# Side chains at the interface of a minibinder and NADH-quinone oxidoreductase subunit C

We begin with a helical minibinder of 94 residues, resting its first, second and fifth helices against NADH-quinone oxidoreductase subunit C from Bartonella henselae. Every structure and binding verdict here comes from computation, not experiment.

Target sequence: MSESLEELAAYLKSKLGDKLEETVLAFGELTIVSRLDAITDVLIFVRDDSRCQFINITDISGVDYPCRDKRFDVSYQLLSPRHNLRLRVKVRTDENIPVASACSIYPGAEWYERETYDMYGILFSGHPDLRRILTDYGFEGHPLRKDFPVTGFVECRYDNEAKRVIYEPVVLRQEMRNFDFLSPWEGAQYILPCDEKTKDKR

Starting design: SRRRRLVERFLSLARYIYDLYRKGEADDDEEIREAVERFAEENGMDIEEVKSSSNSELMEIRLEAREEILRHFGGTYQGLAQAVFLRRIFRYFQ

Modelled complex:
């Protein structure tokens, strides 16, 4: 049975009420924004309710808004195989305000929450083993924060001789991929208008 | 080959989206979708042709692209970030 996302949105607003801060339907995707203190209740509802049955979690990710009051979004990407539907659930949080872990609701959340912590520094209260998973031991910082040092064509790696992390230029290893970064088709690239960068493109 | 060309396109796309994210121009999923569409138009990527791929073919392309990002940029923090963004980008095509 094909069911419109508009009907689902209205249903979720009716059932979840003021636990939701916002409901957005755009580009064929439904997003609900949960209050931070309601996220556990919202996730359990959308997992268990017979009209929802969002039993699969495919991703948890963050977004960094450095100038916003609550700096981070956390997004949960969910699937309902029974109803052939997708749902995005979001919460808003900050660096020192943990989000309740979804591990008791979706066991697959364990890895995604570790990744989100690793990349953004977002804390998940009640997570069984919240530690870095993608970055090396001793790494300082969170690479997907927008204030993380921008190296452009440089890379950061551990230098065994110096016994420290260093930044160095990216060696051209793939045909054209580094030039795609400097592509003129973006239009808004960081090519400074007042210098001689245009000579370098010849 | 078609598969190899798509892998290379997704590598470029992951970098493109990450750079826009850093500028605040690809934050939410709607902005990412718009950026994917803009990239495809400017780079001759046929989105509908990619979406017509089987789920297994898309998974193979995604895994190969992720492996290549990590192989070339493993030990770099930008490369790790691009690999994380690849999952968000592929959702648009799946």
């Amino acid at each position: 049975m094909s069911e419109s996302l508009e009907e689902l949105a209205a249903y979720l607003k009716s059932k979840l009420g003021d636990k939701l801060e916002e409901t957005v339907l755009a580009f064929g995707e439904l997003t609900i924004v949960s209050r931070l203190d309601a996220i556990t209740d919202v996730l359990i509802f959308v997992r268990d309710d017979s009209r929802c049955q969002f039993i699969n979690i495919t991703d948890i990710s963050g977004v960094d808004y450095p100038c916003r009051d609550k700096r981070f979004d956390v997004s949960y990407q969910l699937l309902s195989p029974r109803h052939n539907l997708r749902l995005r659930v979001k919460v808003r949080t900050d660096e020192n305000i943990p989000v309740a872990s979804a591990c008791s609701i979706y066991p697959g959340a364990e890895w995604y929450e570790r990744e989100t912590y690793d990349m953004y520094g977002i804390l998940f209260s009640g997570h069984p083993d919240l530690r870095r998973i993608l970055t090396d031991y001793g790494f300082e910082g969170h690479p997907l924060r927008k204030d993380f040092p921008v190296t452009g064509f440089v890379e950061c790696r551990y230098d065994n001789e110096a016994k420290r992390v260093i930044y160095e230029p990216v060696v051209l290893r793939q045909e054209m991929r580094n030039f795609d970064f400097l592509s003129p088709w973006e239009g808004a690239q960081y090519i400074l208008p007042c210098d001689e960068k245009t000579k370098d493109k010849r | 080959s078609r598969r190899r060309r798509l892998v290379e396109r997704f590598l470029s796309l992951a970098r493109y989206i990450y750079d826009l994210y850093r500028k605040g121009e690809a934050d939410d999923d709607e902005e990412i979708r718009e950026a994917v569409e803009r990239f495809a138009e400017e780079n001759g990527m046929d989105i509908e042709e990619v979406k017509s791929s089987s789920n297994s073919e898309l998974m193979e392309i995604r895994l190969e692209a992720r492996e290549e990002i990590l192989r070339h940029f493993g030990g770099t923090y930008q490369g790790l970030a691009q690999a994380v963004f690849l999952r968000r980008i592929f959702r648009y095509f799946q």

On the binder's first helix, Y18 and Y21 meet the target loop around L144 and K146. The second helix faces target F27, E29 and R88. The fifth lays L80 and V84 against target L134, M119 and L144, then pairs R87 and R91 with target carboxylates.

Each design is made from the best so far, the incumbent. Substitutions always refer to the binder.

## Design 1

Take Y21->K/R91->L. Y21 touches target V63 and K146 and hydrogen-bonds to nearby backbone; R91 salt-bridges target E29 and hydrogen-bonds to Q77. The predicted effect on the binder's hold: far looser. We keep the start.

No reliable pose emerges to inspect. Losing both the ring and the arginine's polar bonds plausibly hurts, but we cannot divide the blame.

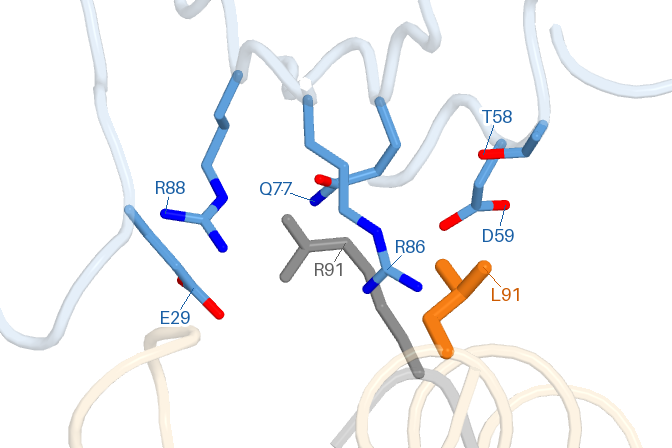
R91->L near target E29, Q77 and R88, with the old side chain gray, the new one orange and target residues blue. The close-ups each come from a single predicted structure, whose polar contacts are dashed; the text counts only contacts that most of the models share.

## Design 2

N43->Y/T76->H alters second-helix and loop residues that lack steady target contacts. In the model, this appears to impair binding, so the incumbent stays.

Y43 reaches target F181, and H76 bonds to the backbone of target V154 and E155. But the binder shifts and Y21 loses target V63 and D64, which may outweigh those gains.

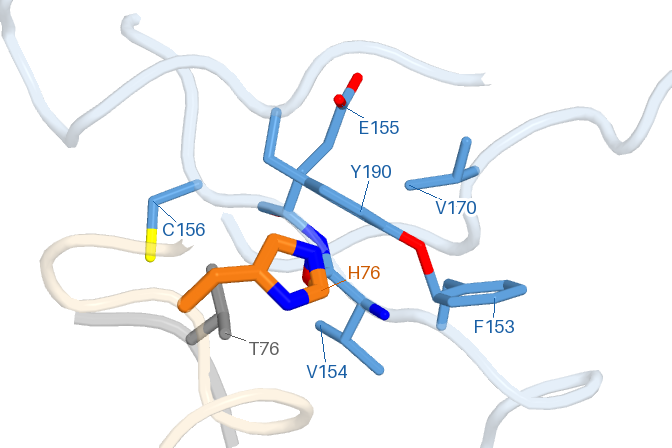
T76->H near target F153, V154, E155 and Y190.

## Design 3

In D19->L/Y21->I, both on the first helix, D19 has no steady partner, while Y21 bonds to the backbone of target D64 and L144. Next to the incumbent, this variant is predicted to bind worse, and we drop it.

L19 finds target W185, but I21 only grazes target K146. A short, branched side chain probably cannot fill the ring's place.

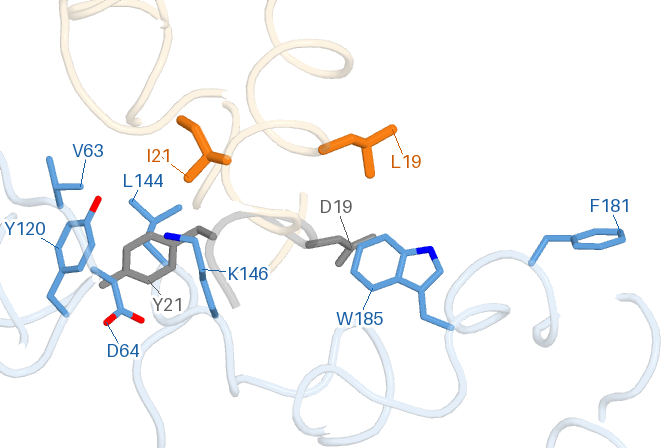
Y21->I/D19->L near target D64, L144, K146 and W185.

## Design 4

Now consider R15->F/E34->V. R15 leans on target F153; E34, on the second helix, has no lasting contact. Once these are introduced, predicted binding is about the same, and the incumbent stays.

F15 settles against target V154, V170 and M176, while binder F85 leaves target L144. One hydrophobic contact may simply be traded for another.

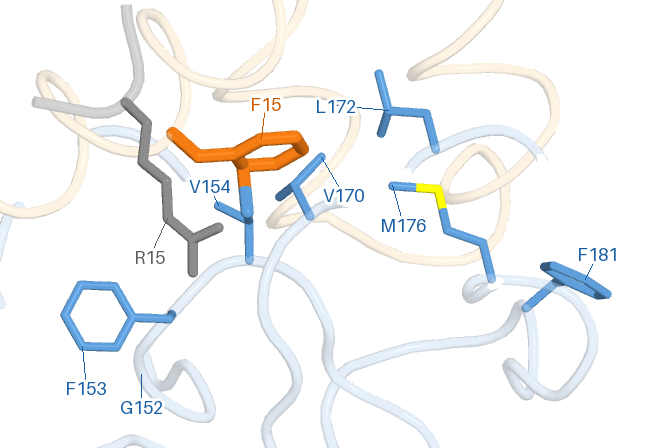
R15->F near target F153, V154, V170 and M176.

## Design 5

E42->L/R91->K changes an unengaged second-helix glutamate and the arginine pairing with target E29. If this goes ahead, the incumbent is expected to remain the better binder, so we keep it.

L42 stays unengaged. K91 retains the hydrogen bond to target Q77 but loses the salt bridge, suggesting that charge alone cannot replace arginine's reach and branched tip.

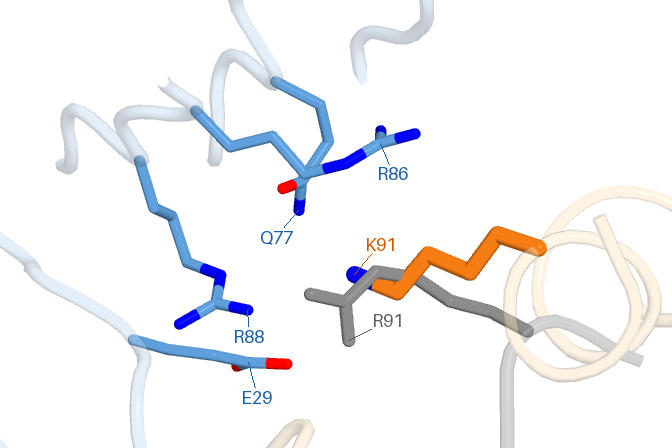
R91->K near target E29, Q77, R86 and R88.

## Design 6

With Y16->K/D29->Y, we replace a first-helix tyrosine lacking steady contacts and an aspartate that bonds to target Q77 and R88. The computed effect on the hold: looser. Neither is kept.

K16 finds no partner, and binder Y29 hydrogen-bonds to target E29. Its lost salt bridge is a plausible cost, as are first-helix contacts lost when the binder moves.

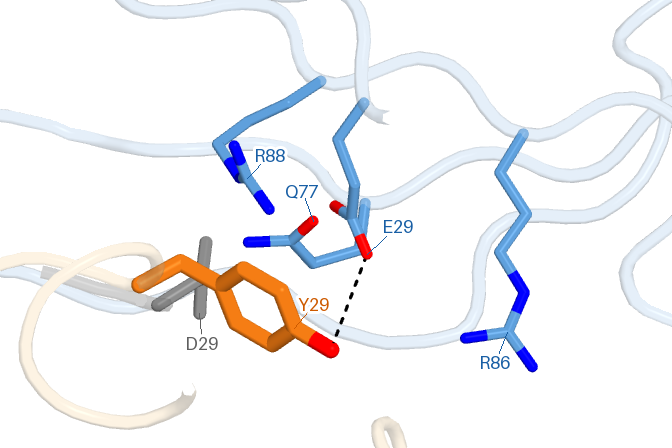
Binder D29->Y near target E29, Q77 and R88.

## Design 7

Next comes R33->I/Q78->H. R33 touches target F27 and salt-bridges target E29; Q78, on the fifth helix, hydrogen-bonds to target T151. The modeled pair appears to leave binding essentially unaffected, and the incumbent stands.

I33 still meets target F27, and H78 lies against target F148 and L172. That packing may offset the polar bonds given up.

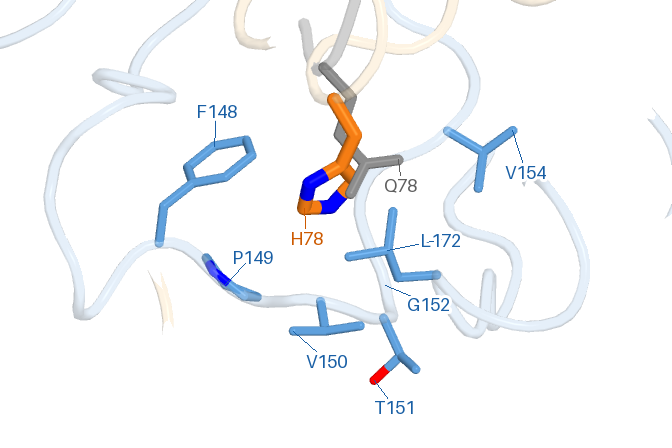
Q78->H near target F148, T151 and L172.

## Design 8

R15->Q/Y18->F changes first-helix residues resting on target F153 and L144, respectively. Compared with the incumbent, the variant binds worse in the prediction, and we set it aside.

Q15 has no steady contact, and F18 moves to target V150. The missing hydroxyl might help position the helix, but this pair cannot establish that.

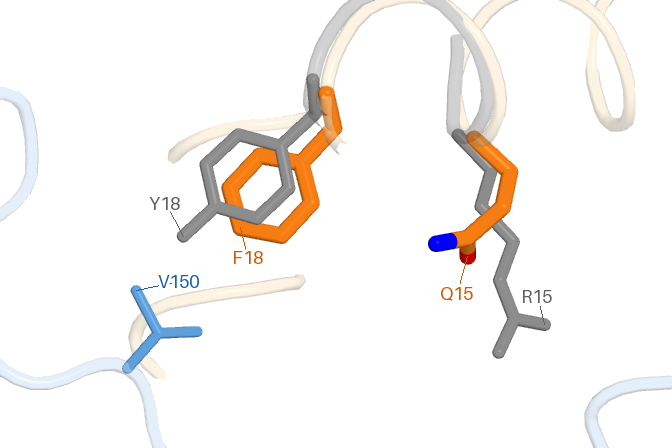
R15->Q/Y18->F near target V150, with the old binder laid onto the new pose.

## Design 9

In L20->N/T76->N, neither the first-helix leucine nor the loop threonine holds the target steadily. With both replaced, the modeled binder becomes neither clearly tighter nor weaker. The incumbent stays.

N20 remains unengaged and N76 touches target T151, perhaps compensating for backbone bonds that binder R22 loses.

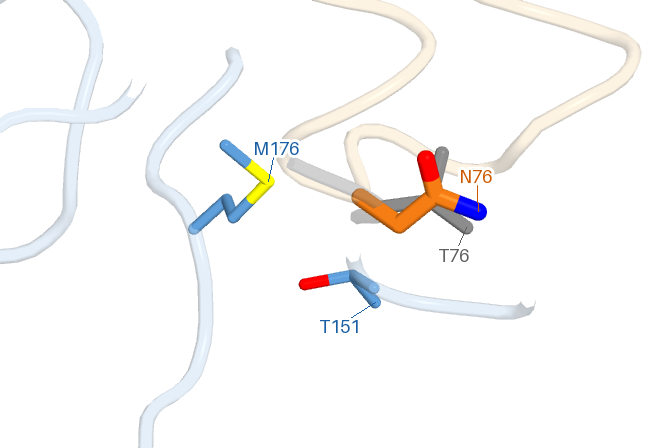
T76->N near target T151 and M176, with the old binder laid onto the new pose.

## Design 10

D19->V/T76->Y revisits two positions without steady partners. If we make these substitutions, the incumbent is predicted to be outperformed, so we carry both forward.

V19 rests on target F153, Y76 just brushes target T151 and V171, and binder Y21 gains contacts with target L144 and K146. Better seating of the first helix may explain this, although neither substitution is isolated.

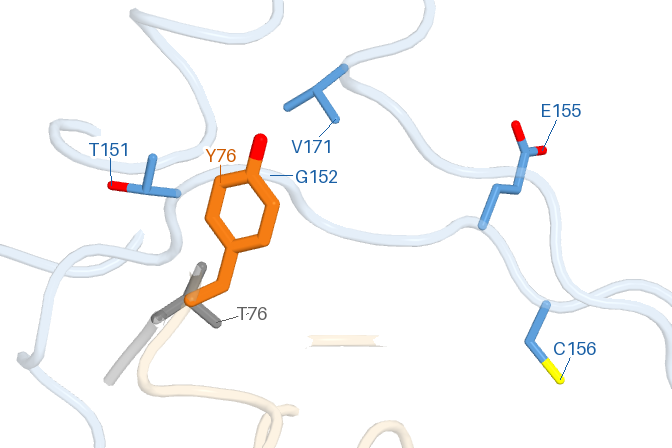
T76->Y near target T151 and V171.

## Design 11

Now we try Y18->I/Y77->T. Y18 touches target L144; Y77, on the fifth helix, lies against target T135, F139, P143 and F148 and bonds to D136. The predicted effect on the hold: looser. We keep design 10.

I18 hardly reaches target L144. T77 retains much of the packing and bonds to target G152's backbone, but loses T135 and D136. Both replacements may be too short.

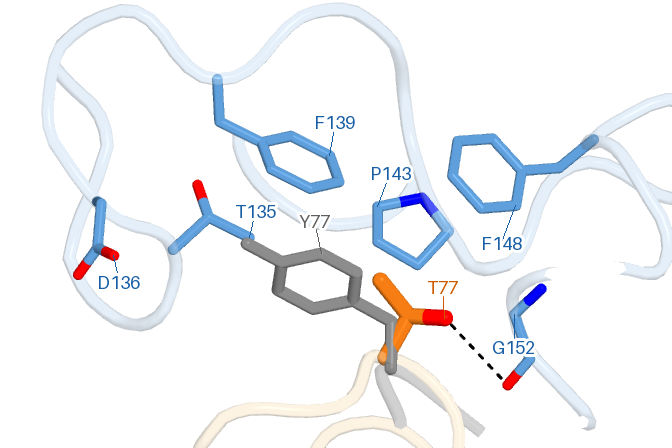
Y77->T near target D136, F139, P143, F148 and G152.

## Design 12

Y21->W/Y77->R replaces the tyrosine against target V63, L144 and K146 and the one against target P143 and F148. As modeled, this appears to enhance binding, giving us a new incumbent.

W21 keeps a ring against target L144 and K146. R77 hydrogen-bonds to the backbone of target P143 and R145 while still meeting F148. Arginine suits exposed carbonyls, a likely advantage here, though tryptophan may share the credit.

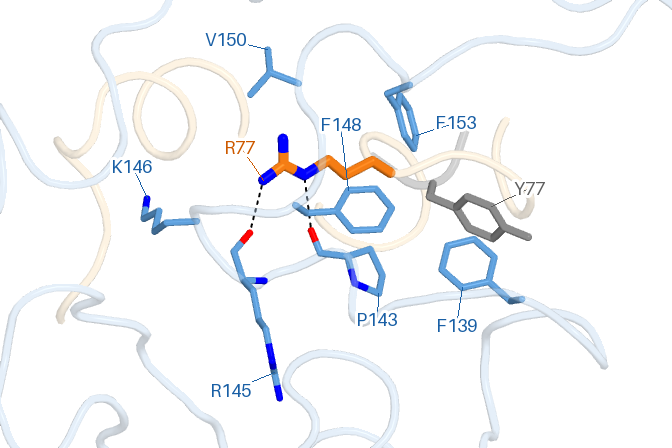
Y77->R near target P143, R145, F148 and F153.

## Design 13

Consider R87->L/R91->I on the fifth helix. R87 salt-bridges target D59 and E115, and R91 pairs with target E29. Once both are replaced, we have a weaker predicted binder, and design 12 stays.

L87 still touches target Y112, and I91 target Q77, but their salt bridges are gone. This acidic patch apparently wants charged partners as well as packing.

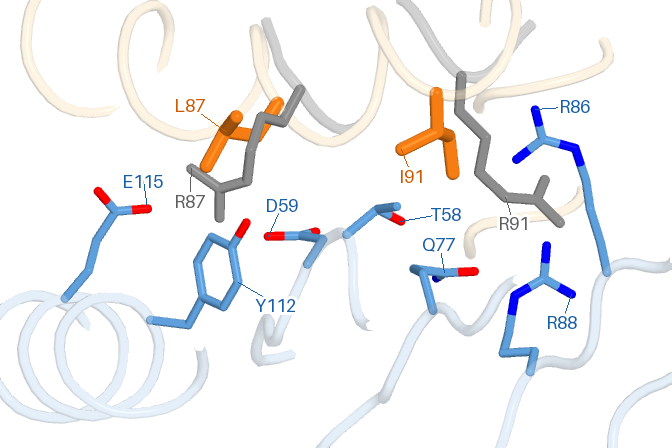
R91->I/R87->L near target E29, D59, Y112 and E115.

## Design 14

In F39->V/Q78->M, second-helix F39 has no steady target contact, and Q78 only skims target E155. If we proceed, the incumbent is expected to be the better binder, so neither is kept.

M78 meets target F148 and V150, but in a different pose. Shrinking F39 might disturb the binder's own packing; the contacts do not settle it.

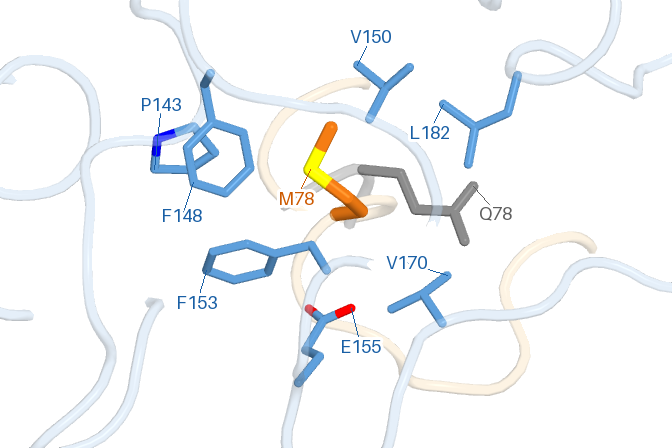
Q78->M near target F148, V150 and E155.

## Design 15

F73->Y/G75->K changes the fourth helix and following loop, where neither residue engages the target steadily. Next to the incumbent, this variant is computed to bind better, and it takes over.

Y73 touches target M176, and K75 just reaches target D136. Attraction between lysine and aspartate may help, though such sparse contacts explain little.

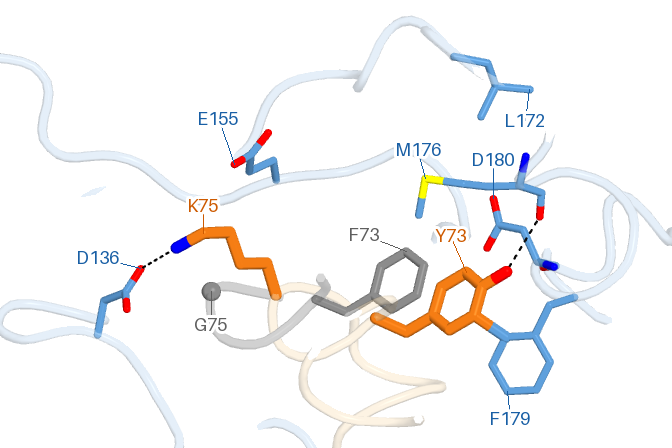
F73->Y/G75->K near target D136 and M176.

## Design 16

With R33->Y/Y76->T, we replace an arginine resting on target F27 and a tyrosine now against target F153, V154 and V170. Once these are in, the binder becomes slightly tighter in the model, and we adopt both.

T76 makes no steady contact. Y33 keeps target F27 and hydrogen-bonds to target E29 and R88, while binder E30 gains a salt bridge to that same arginine. The small gain plausibly comes from this second-helix network.

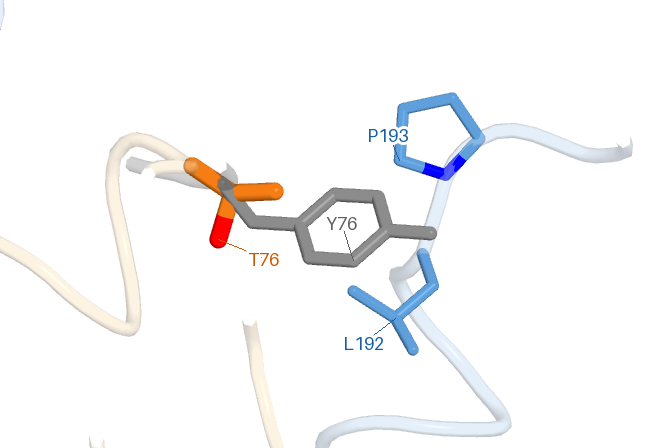
Y76->T with target L192 and P193, the old binder laid onto the new pose.

## Design 17

Next is K75->R/Q78->Y. K75 now salt-bridges target D136 and bonds to target L134's backbone; Q78 has no steady partner. If this goes ahead, the incumbent is predicted to be roughly matched, so it stays.

R75 keeps the backbone bond without the salt bridge, and Y78 meets target L172, M176 and F181. Loss and gain may cancel.

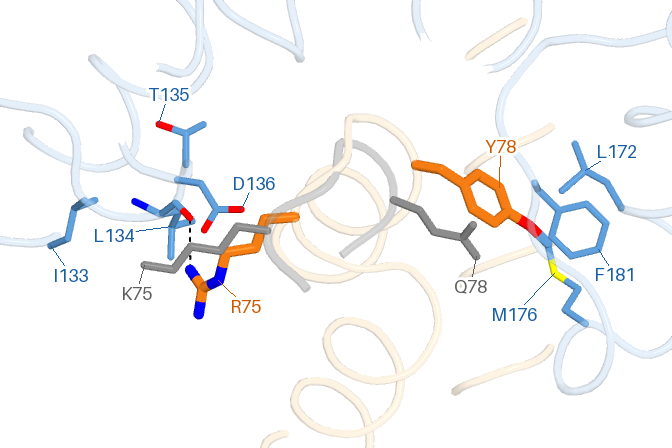
K75->R/Q78->Y near target L134, D136, L172 and M176.

## Design 18

R15->W/Y73->M alters two helical residues with no lasting target contact in the incumbent. The predicted effect on the hold: neither appreciably tighter nor looser. We keep the incumbent.

W15 lies against target R157, F181 and P184, and M73 against target C156 and V165. Extra contacts with this stretch seem to add little.

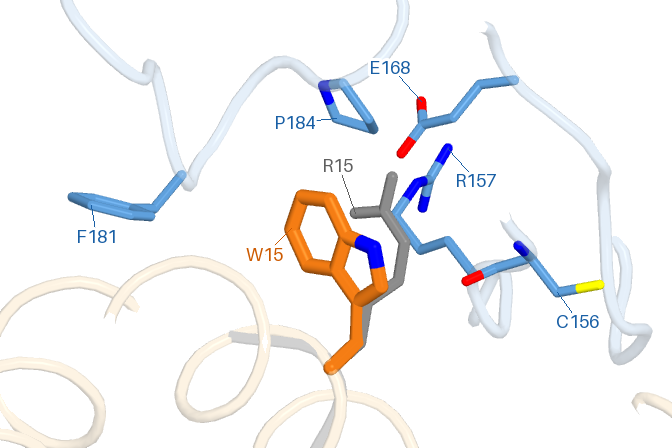
R15->W near target R157, E168, F181 and P184, with the old binder laid onto the new pose.

## Design 19

In T76->S/R77->W, T76 is unengaged, while R77 bonds to the backbone of target P143 and R145. The modeled pair appears to impair binding severely, and we reject it.

S76 stays unengaged. W77 still touches target P143 and F148 but trades those backbone bonds for one to target T151, and binder K75 loses target L134 and D136. The bulky ring probably disrupts this local polar network.

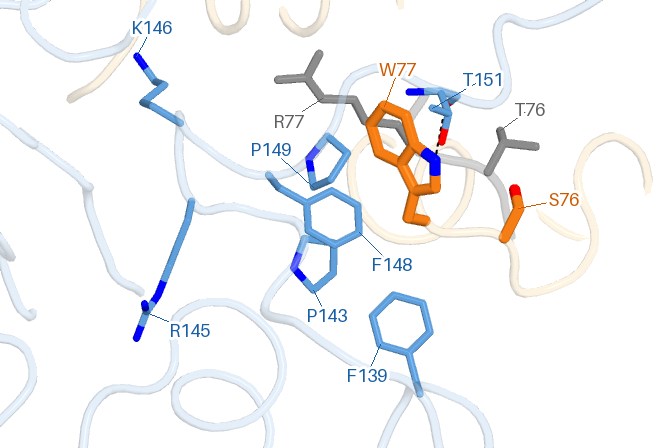
R77->W/T76->S near target P143, R145, F148 and T151.

## What this target wants

The best overall is design 16, predicted to bind far better than the start, with a confidently modeled interface. It carries D19->V/Y21->W/R33->Y/F73->Y/G75->K/Y77->R.

Final design: SRRRRLVERFLSLARYIYVLWRKGEADDDEEIYEAVERFAEENGMDIEEVKSSSNSELMEIRLEAREEILRHYGKTRQGLAQAVFLRRIFRYFQ

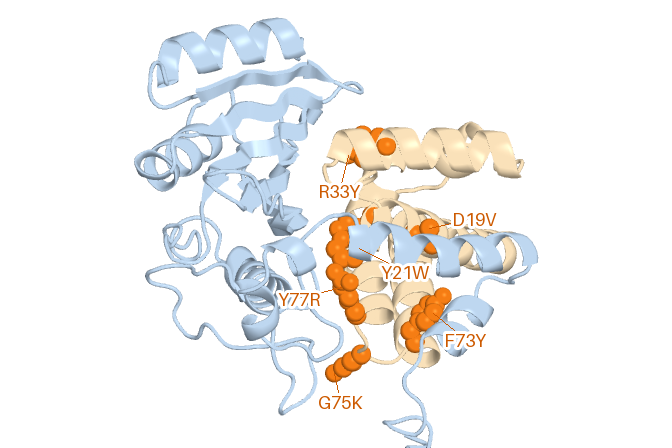
The final complex, target pale blue and binder pale orange, with side chains that differ from the start as orange spheres.

Because substitutions come in pairs, individual preferences remain inferences. The predictions favor an aromatic ring at binder position 21, against target L144 and K146. On the second helix, they favor acids at 29 and 30 facing target R88 and, mildly, tyrosine at 33 beside target F27.

They also favor a basic residue at binder position 75 near target D136, and arginine at 77 to bond with the target loop's backbone. Binder L80 and V84, never varied, supply hydrophobic packing, while arginines at 87 and 91 answer the acidic patch around target D59 and E115.

What the predictions disfavor is removing the ring at binder position 21, swapping the aspartate at 29 for tyrosine, or replacing those three arginines with hydrophobic residues; even lysine seems a poor stand-in at 91. Added bulk at 15 or 78 makes new contacts without a predicted gain.